Reading a nanobody's interface with dephospho-CoA kinase

The starting design is a 115-residue nanobody that sits against helices and neighboring loops of dephospho-CoA kinase from the Bacteroidota/Chlorobiota group. All structures and binding outcomes here are computed, not measured.

Target: MGVTGGIGSGKSLVCSLFQKLDVPVLSADDIAKDLMTNDAGLRKALVRLLGSETYLPDGSLNRKVIAEKIFSAPALQKKVNALVHPKVTLEIERRMNALDGHSPYVIVEAALMYEAGLDALLDAVVVVDAEADVRIQRVMERDHTTRADVMKRMDAQWSNKRKIQEAEYVLRNDGSIRELGHNVRFLHTLFTNIAQQEPA

Starting nanobody: EVQLVESGGGLVQTGDSLRLSCAASGSDYEIFAMAWFRQAPGKQRELVARVTPTGRTKYADFAKVRFTISRDTAKQTVYLQMSSLRPEDTAVYYCAVYVGSRRYWGQGTQVTVSS

The predicted pose of the binder on its target:
Amino acid sequence: MGVTGGIGSGKSLVCSLFQKLDVPVLSADDIAKDLMTNDAGLRKALVRLLGSETYLPDGSLNRKVIAEKIFSAPALQKKVNALVHPKVTLEIERRMNALDGHSPYVIVEAALMYEAGLDALLDAVVVVDAEADVRIQRVMERDHTTRADVMKRMDAQWSNKRKIQEAEYVLRNDGSIRELGHNVRFLHTLFTNIAQQEPA
Amino acid sequence: EVQLVESGGGLVQTGDSLRLSCAASGSDYEIFAMAWFRQAPGKQRELVARVTPTGRTKYADFAKVRFTISRDTAKQTVYLQMSSLRPEDTAVYYCAVYVGSRRYWGQGTQVTVSS
């Protein structure tokens, strides 16, 4: 099962609630960072594309330089994504296979679920949604940033409306944590029943 | 540019079996997933089945029992074994491949199931 949602939708909170129900959660964003840091082939390709300053002297990612280079360069961002997304997708599948038999289902969390084609890997997708103003306010407070900056980041993704049209499930996060918890438990029961009806 | 060559469609009778195949070539990037979709006249294109490089499968509800998707990764070829065919299975069947966020489509092959 996949969990996605636009910036500020509350995707991470939803995933933490599934984790409390003992459902394994794979973070595509964390896997992407790990691969960009540690995969030798990807490091070489990124240096060739973005330059040697892509990595700090200690070998870690220079996230500031990467962000600056791709911020106003859509063609460059597209090339970076073309290098990264295939490796992330394969690593997620490898980890899903390693988890077979440990849980009725697993969650794959990704902000760029559809943008990266990760939905092709999954049985179904849950879109976490909230009103645009709610999402903007959450991000401004979280990141100590401006409304204009948040709106630029939102424009770089598929709209939530488009994601909702593609997804099998929508989970609203406009209300209380208690209401959200009830909805997550409902989905957990549903997904467990579906998984028990499917042969391996 | 990905090129897809589909085969195996045709006219059959209710209860018959058919095997569709699709070979993919020409991708600059690794093909991740391969799939079959179908589109009946006046309907939207819908997933029939999808298979990943390690053999993980997904089936539409109508296909779970009667259809089997399989893949030969060395040949980059996907198959759809269809059994117990019904008139409602009549559609154009499309091969699809996933390369990153892009989905490439075949030309489609007609399957017609008569009463």

Numbering runs sequentially along each chain and follows no antibody scheme. In CDR2, the binder's R50 and K58 hydrogen-bond to backbone in the target's A120 to D123 stretch, while T52, T54 and R56 gather around the target's E93. The binder's F32, in CDR1, rests on the target's T89, E93 and L121, and CDR3 touches the target's A116 and A120. Each candidate makes substitutions in the best design so far and is compared with it.

1. Up, down, or flat: binding after Y29->V and F32->Y? Prediction: up. The contacts don't explain why. CDR1 position 29 has no steady contact before or after, and Y32 gives up the packing F32 had. Elsewhere, the binder's T54 gains a backbone hydrogen bond to the target's E93, and its S101 stops packing on the target's A116. Both substitutions carry forward.

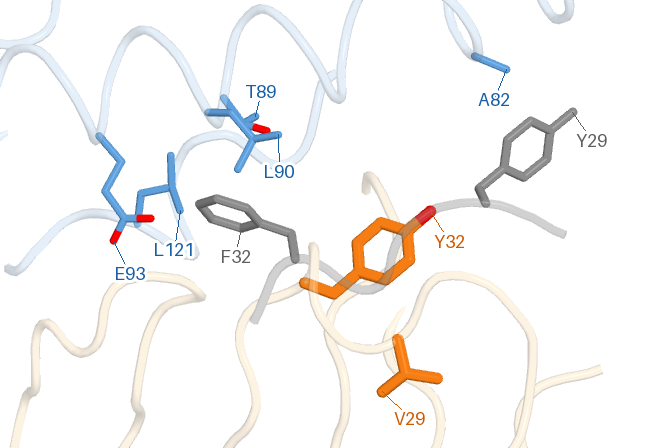
F32->Y and Y29->V near the target's T89, E93 and L121, with old side chains gray, new ones orange and target residues blue. Each close-up shows one of several predicted models, with close polar atoms joined by dashes; the text follows the consensus of the predictions, so the two can differ.

2. How would binding shift with R50->P and Y98->T? Prediction: it would weaken sharply. R50 had hydrogen-bonded to the backbone of the target's A120 and L122, and Y98, in CDR3, had packed on A120. The candidate has no reliable placement. Proline cannot donate those bonds and threonine has less reach than tyrosine, so either could be responsible.

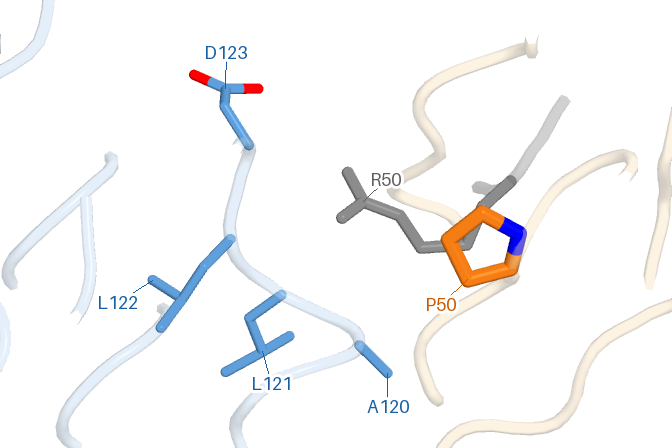
R50->P beside the target's A120, L121, L122 and D123.

3. True or false: T54->W with G100->T would favor binding. Prediction: false; it would strongly disfavor it. T54 had hydrogen-bonded to the target's E93 and N97, while the binder's G100, in CDR3, only grazed the target's A116 and G117. No dependable pose emerges. Trading a small hydroxyl side chain for a bulky ring may disrupt that polar site.

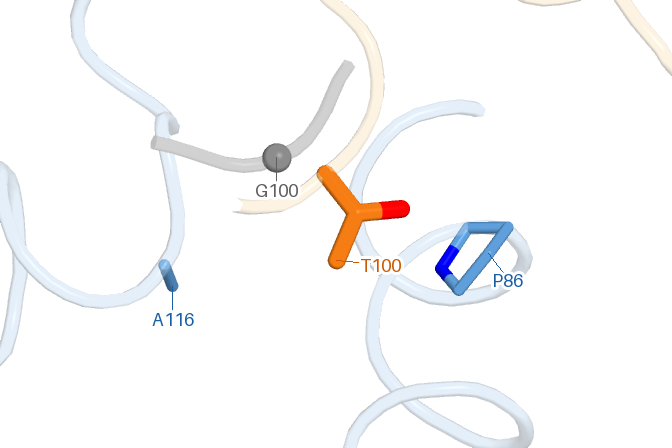
G100->T, laid onto the earlier pose, near the target's P86 and A116.

4. Does binding go up, down, or stay flat after T57->I and S101->A? Prediction: far down, with the pose left uncertain. T57, in CDR2, only brushed the target's D123, and S101 the target's Y114, E115 and G117. Both substitutions remove a hydroxyl, but such light contacts don't account for the drop.

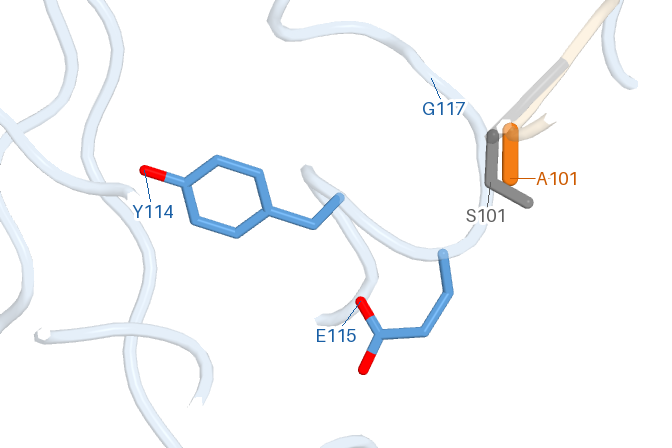
S101->A near the target's Y114, E115 and G117.

5. What would R50->F and T54->S do to binding? Prediction: it would weaken greatly, and no pose stands out. Phenylalanine cannot replace arginine's hydrogen bonds to the target's backbone. Serine keeps a hydroxyl for the target's E93 and N97 but lacks threonine's methyl group, which may help it pack on E93.

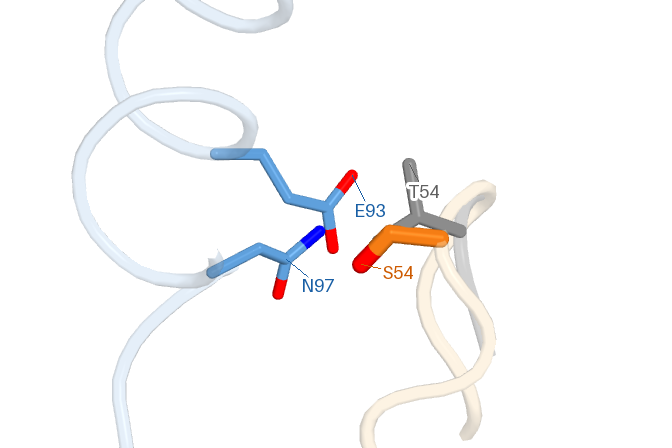
T54->S, laid onto the earlier pose, beside the target's E93 and N97.

6. True or false: A33->V with P53->Q would favor binding. Prediction: true, by a wide margin. In CDR1, V33 packs on the target's A120, which alanine hardly reached. In CDR2, Q53 only skims the target, as proline did. The binder's Y32 now packs on the target's H85 and T89 and hydrogen-bonds to the G117 backbone, though T54 loses its backbone bond to E93. Better seating of CDR1 plausibly explains the gain, but neither substitution can take the credit alone. Both carry forward.

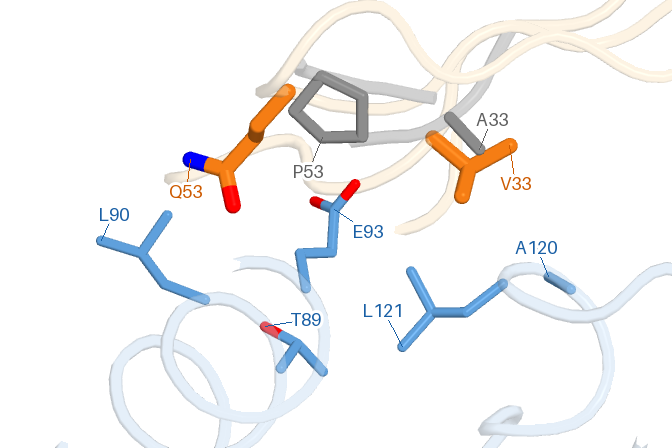
P53->Q and A33->V near the target's T89, L90, E93, A120 and L121.

7. Up, down, or flat: binding after Y32->K and T57->R? Prediction: steeply down, with no trustworthy pose. Y32 had lain against the target's H85, T89, G117 and L121, while T57 had no steady contact. A flexible, charged lysine is probably a poor stand-in for that broad ring.

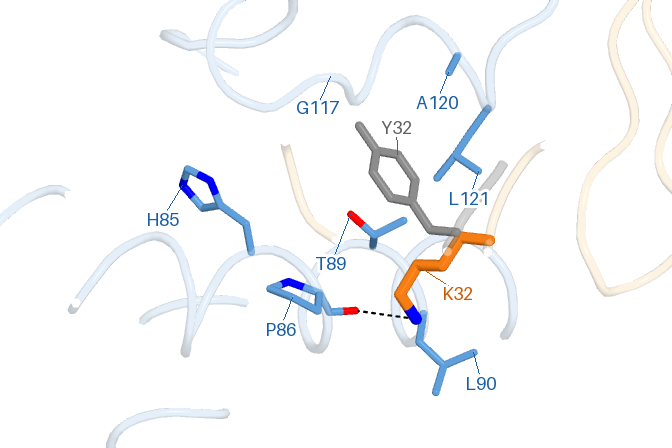
Y32->K near the target's H85, T89, G117 and L121.

8. How would binding shift with Y32->R and T54->L? Prediction: it would weaken substantially. R32 keeps the hydrogen bond to the target's G117 but packs only on T89. L54 packs on the target's L90, E93 and R94 and bonds to E93 through its backbone, yet cannot make threonine's side-chain hydrogen bonds. The binder's G100 also loses a backbone bond to the target's H85. The added packing apparently fails to cover these losses.

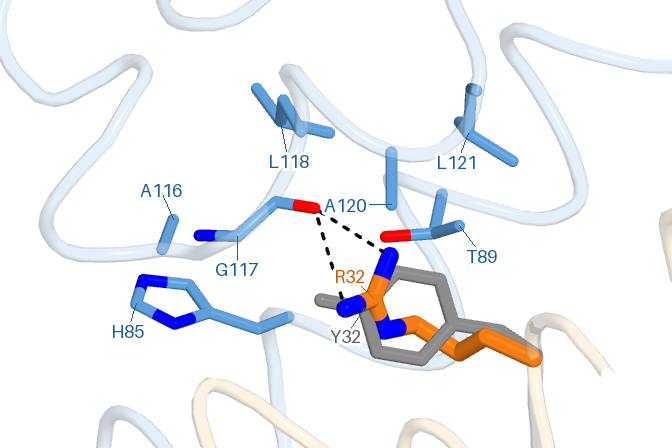
Y32->R near the target's H85, T89, G117 and L121.

9. True or false: Y32->L with S101->T would favor binding. Prediction: false; binding would be much weaker. T101 packs on the target's A116 just as serine did. L32, however, retains only the packing on the target's T89 and has no hydroxyl for G117, and the binder's G100 again loses its bond to H85. Position 32 is the likelier cause.

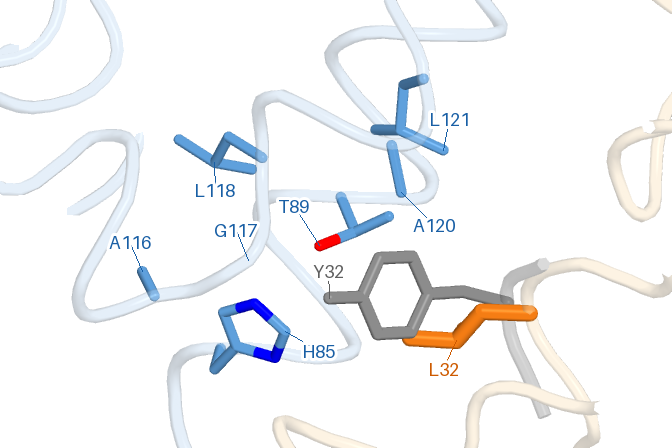
Y32->L near the target's H85, T89, G117 and L121.

10. Is binding up, down, or flat after Y32->L and K58->Y? Prediction: far down, without a settled pose. K58 had hydrogen-bonded to the backbone of the target's D123 and formed a salt bridge with E168. Tyrosine lacks the charge that suits these acidic surroundings, although losing the ring at 32 could explain the drop by itself.

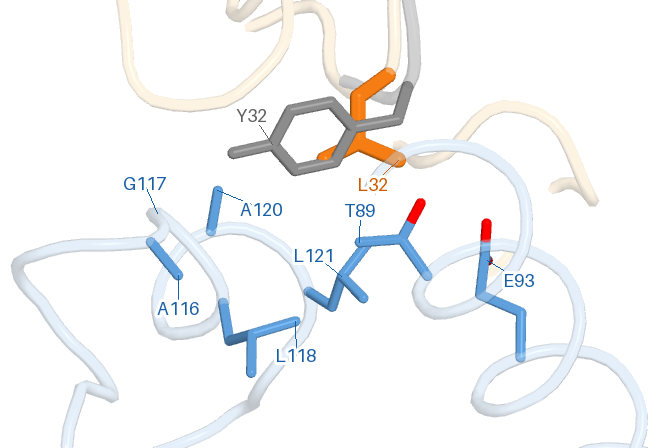
Y32->L near the target's T89, E93, G117 and L121.

11. What happens to binding with Y32->L and Q53->Y? Prediction: it would fall sharply. L32 packs on the target's T89, L90 and L121 but misses H85 and G117. Y53 reaches further than glutamine, packing on L90 and E93 and bonding to the L90 backbone. Meanwhile, the binder's R50 loses its bond to the target's L122, and T54 its bond to N97. The new contacts seem to come at the expense of established ones.

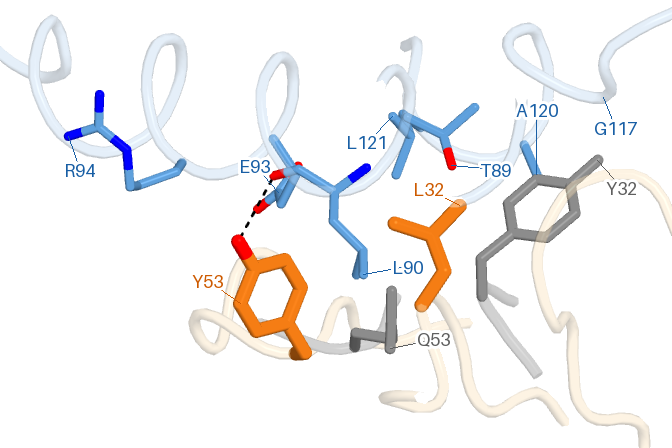
Y32->L and Q53->Y near the target's T89, L90, E93 and L121.

12. True or false: E30->D with R50->F would favor binding. Prediction: false; it would weaken it greatly, leaving the placement unresolved. E30, in CDR1, had packed on the target's P86, and aspartate is shorter. The larger loss is probably R50, which in the best design so far bonds to the backbone of the target's A120, L121 and L122 and pairs with D123.

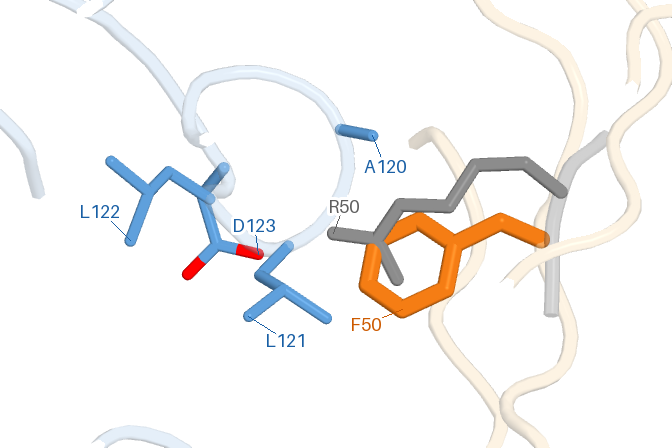
R50->F beside the target's A120, L121, L122 and D123.

13. Up, down, or flat: binding after R50->M and R56->P? Prediction: far down, with no convincing pose. Methionine offers length but no charge or hydrogen-bond donors. R56 had packed on the target's M96, hydrogen-bonded to N97 and formed a salt bridge with D100, an extended reach that proline cannot match.

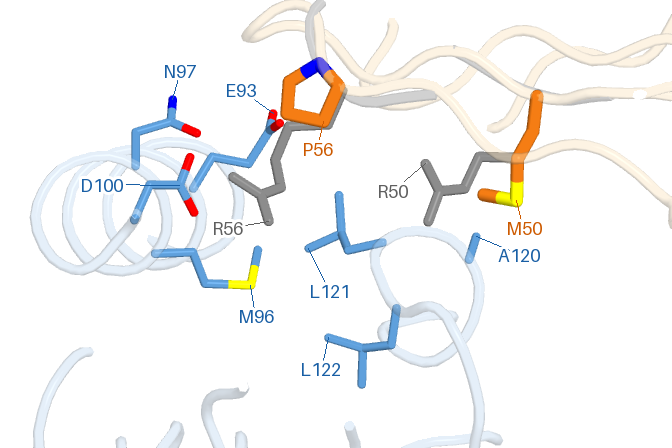
R50->M and R56->P, laid onto the earlier pose, near the target's M96, N97, D100 and A120 to L122.

14. How would binding respond to R56->K and Y98->F? Prediction: it would weaken markedly, and the pose becomes unclear. Lysine keeps the charge but lacks the broad guanidinium group that may let R56 engage the target's N97 and D100 together. Phenylalanine keeps the ring that lay on the target's A120 but drops its hydroxyl. Which of these conservative changes matters is unresolved.

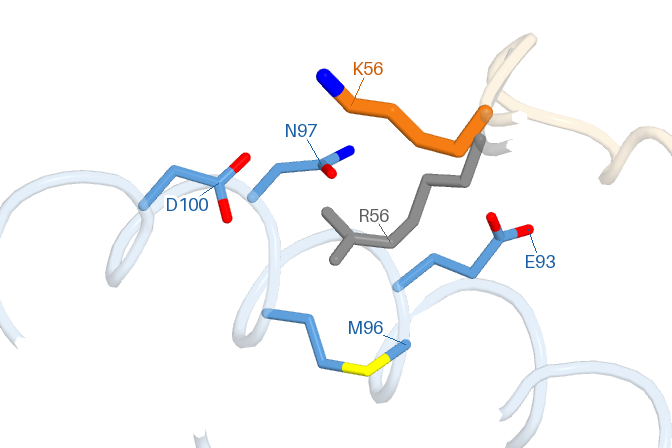
R56->K, laid onto the earlier pose, near the target's M96, N97 and D100.

15. True or false: R50->G with G100->N would favor binding. Prediction: false; it would strongly disfavor it, with no reliable pose. Glycine removes the whole side chain that held the target's A120 to D123 stretch. Asparagine might also disturb the backbone bond from the binder's G100 to the target's H85.

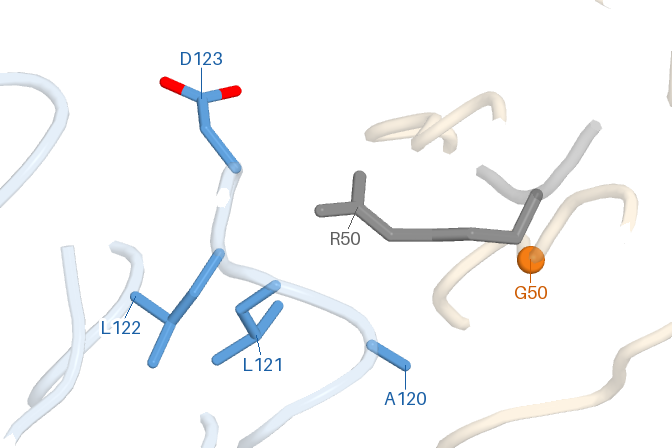
R50->G beside the target's A120, L121, L122 and D123.

16. Does binding go up, down, or stay flat after G100->A and S101->G? Prediction: up. The backbone hydrogen bond to the target's H85 passes from position 100 to G101, which gives up serine's packing on the target's A116. A100 now packs on H85 and bonds through its backbone to the target's N81. Moving the flexible glycine along by one position may let CDR3 fit this helix better. Both substitutions carry forward.

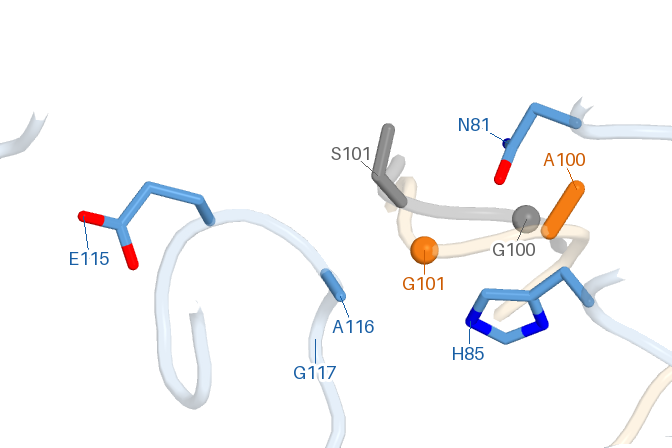
S101->G and G100->A near the target's N81, H85 and A116.

17. How would binding shift with V33->A and T54->N? Prediction: it would weaken greatly, with no dependable placement. Alanine removes the branches that packed on the target's A120. Asparagine is polar, but its shape may not reproduce threonine's bonds to the target's E93 and N97.

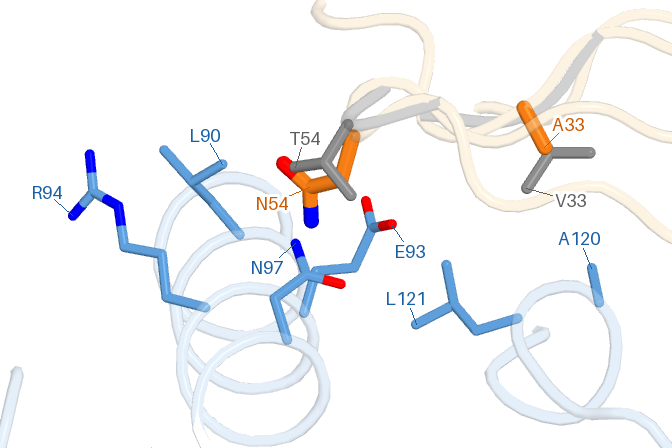
T54->N and V33->A, laid onto the earlier pose, near the target's E93, N97 and A120.

The best design overall is candidate 16, carrying Y29->V, F32->Y, A33->V, P53->Q, G100->A and S101->G. Its modelled interface is confident, and it is predicted to bind far better than the start.

Final nanobody: EVQLVESGGGLVQTGDSLRLSCAASGSDVEIYVMAWFRQAPGKQRELVARVTQTGRTKYADFAKVRFTISRDTAKQTVYLQMSSLRPEDTAVYYCAVYVAGRRYWGQGTQVTVSS

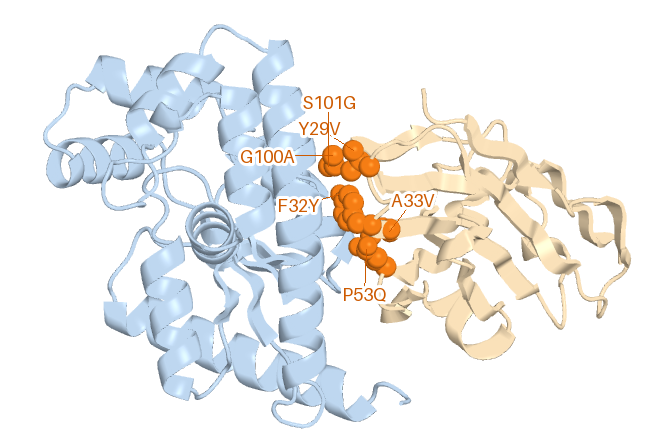
The final complex, with the target pale blue, the binder pale orange and side chains that differ from the start as orange spheres.

So what does this target want? Substitutions always came in pairs, so single-position preferences are inferences. The predictions favor a polar CDR2: arginine at 50 for the target's A120 to D123 stretch, threonines at 52 and 54 for E93, arginine at 56 for N97 and D100, and lysine at 58 for the D123 backbone. Beside these, they favor tyrosine at 32, spanning the target's H85, T89, G117 and L121, with V33 and Y98 covering A120. In CDR3, small residues at 100 and 101 suit backbone bonding to the target's N81 and H85.

The predictions argue against replacing R50, T54 or R56, against leucine or a positive charge at 32, and against adding bulk at the cost of existing hydrogen bonds.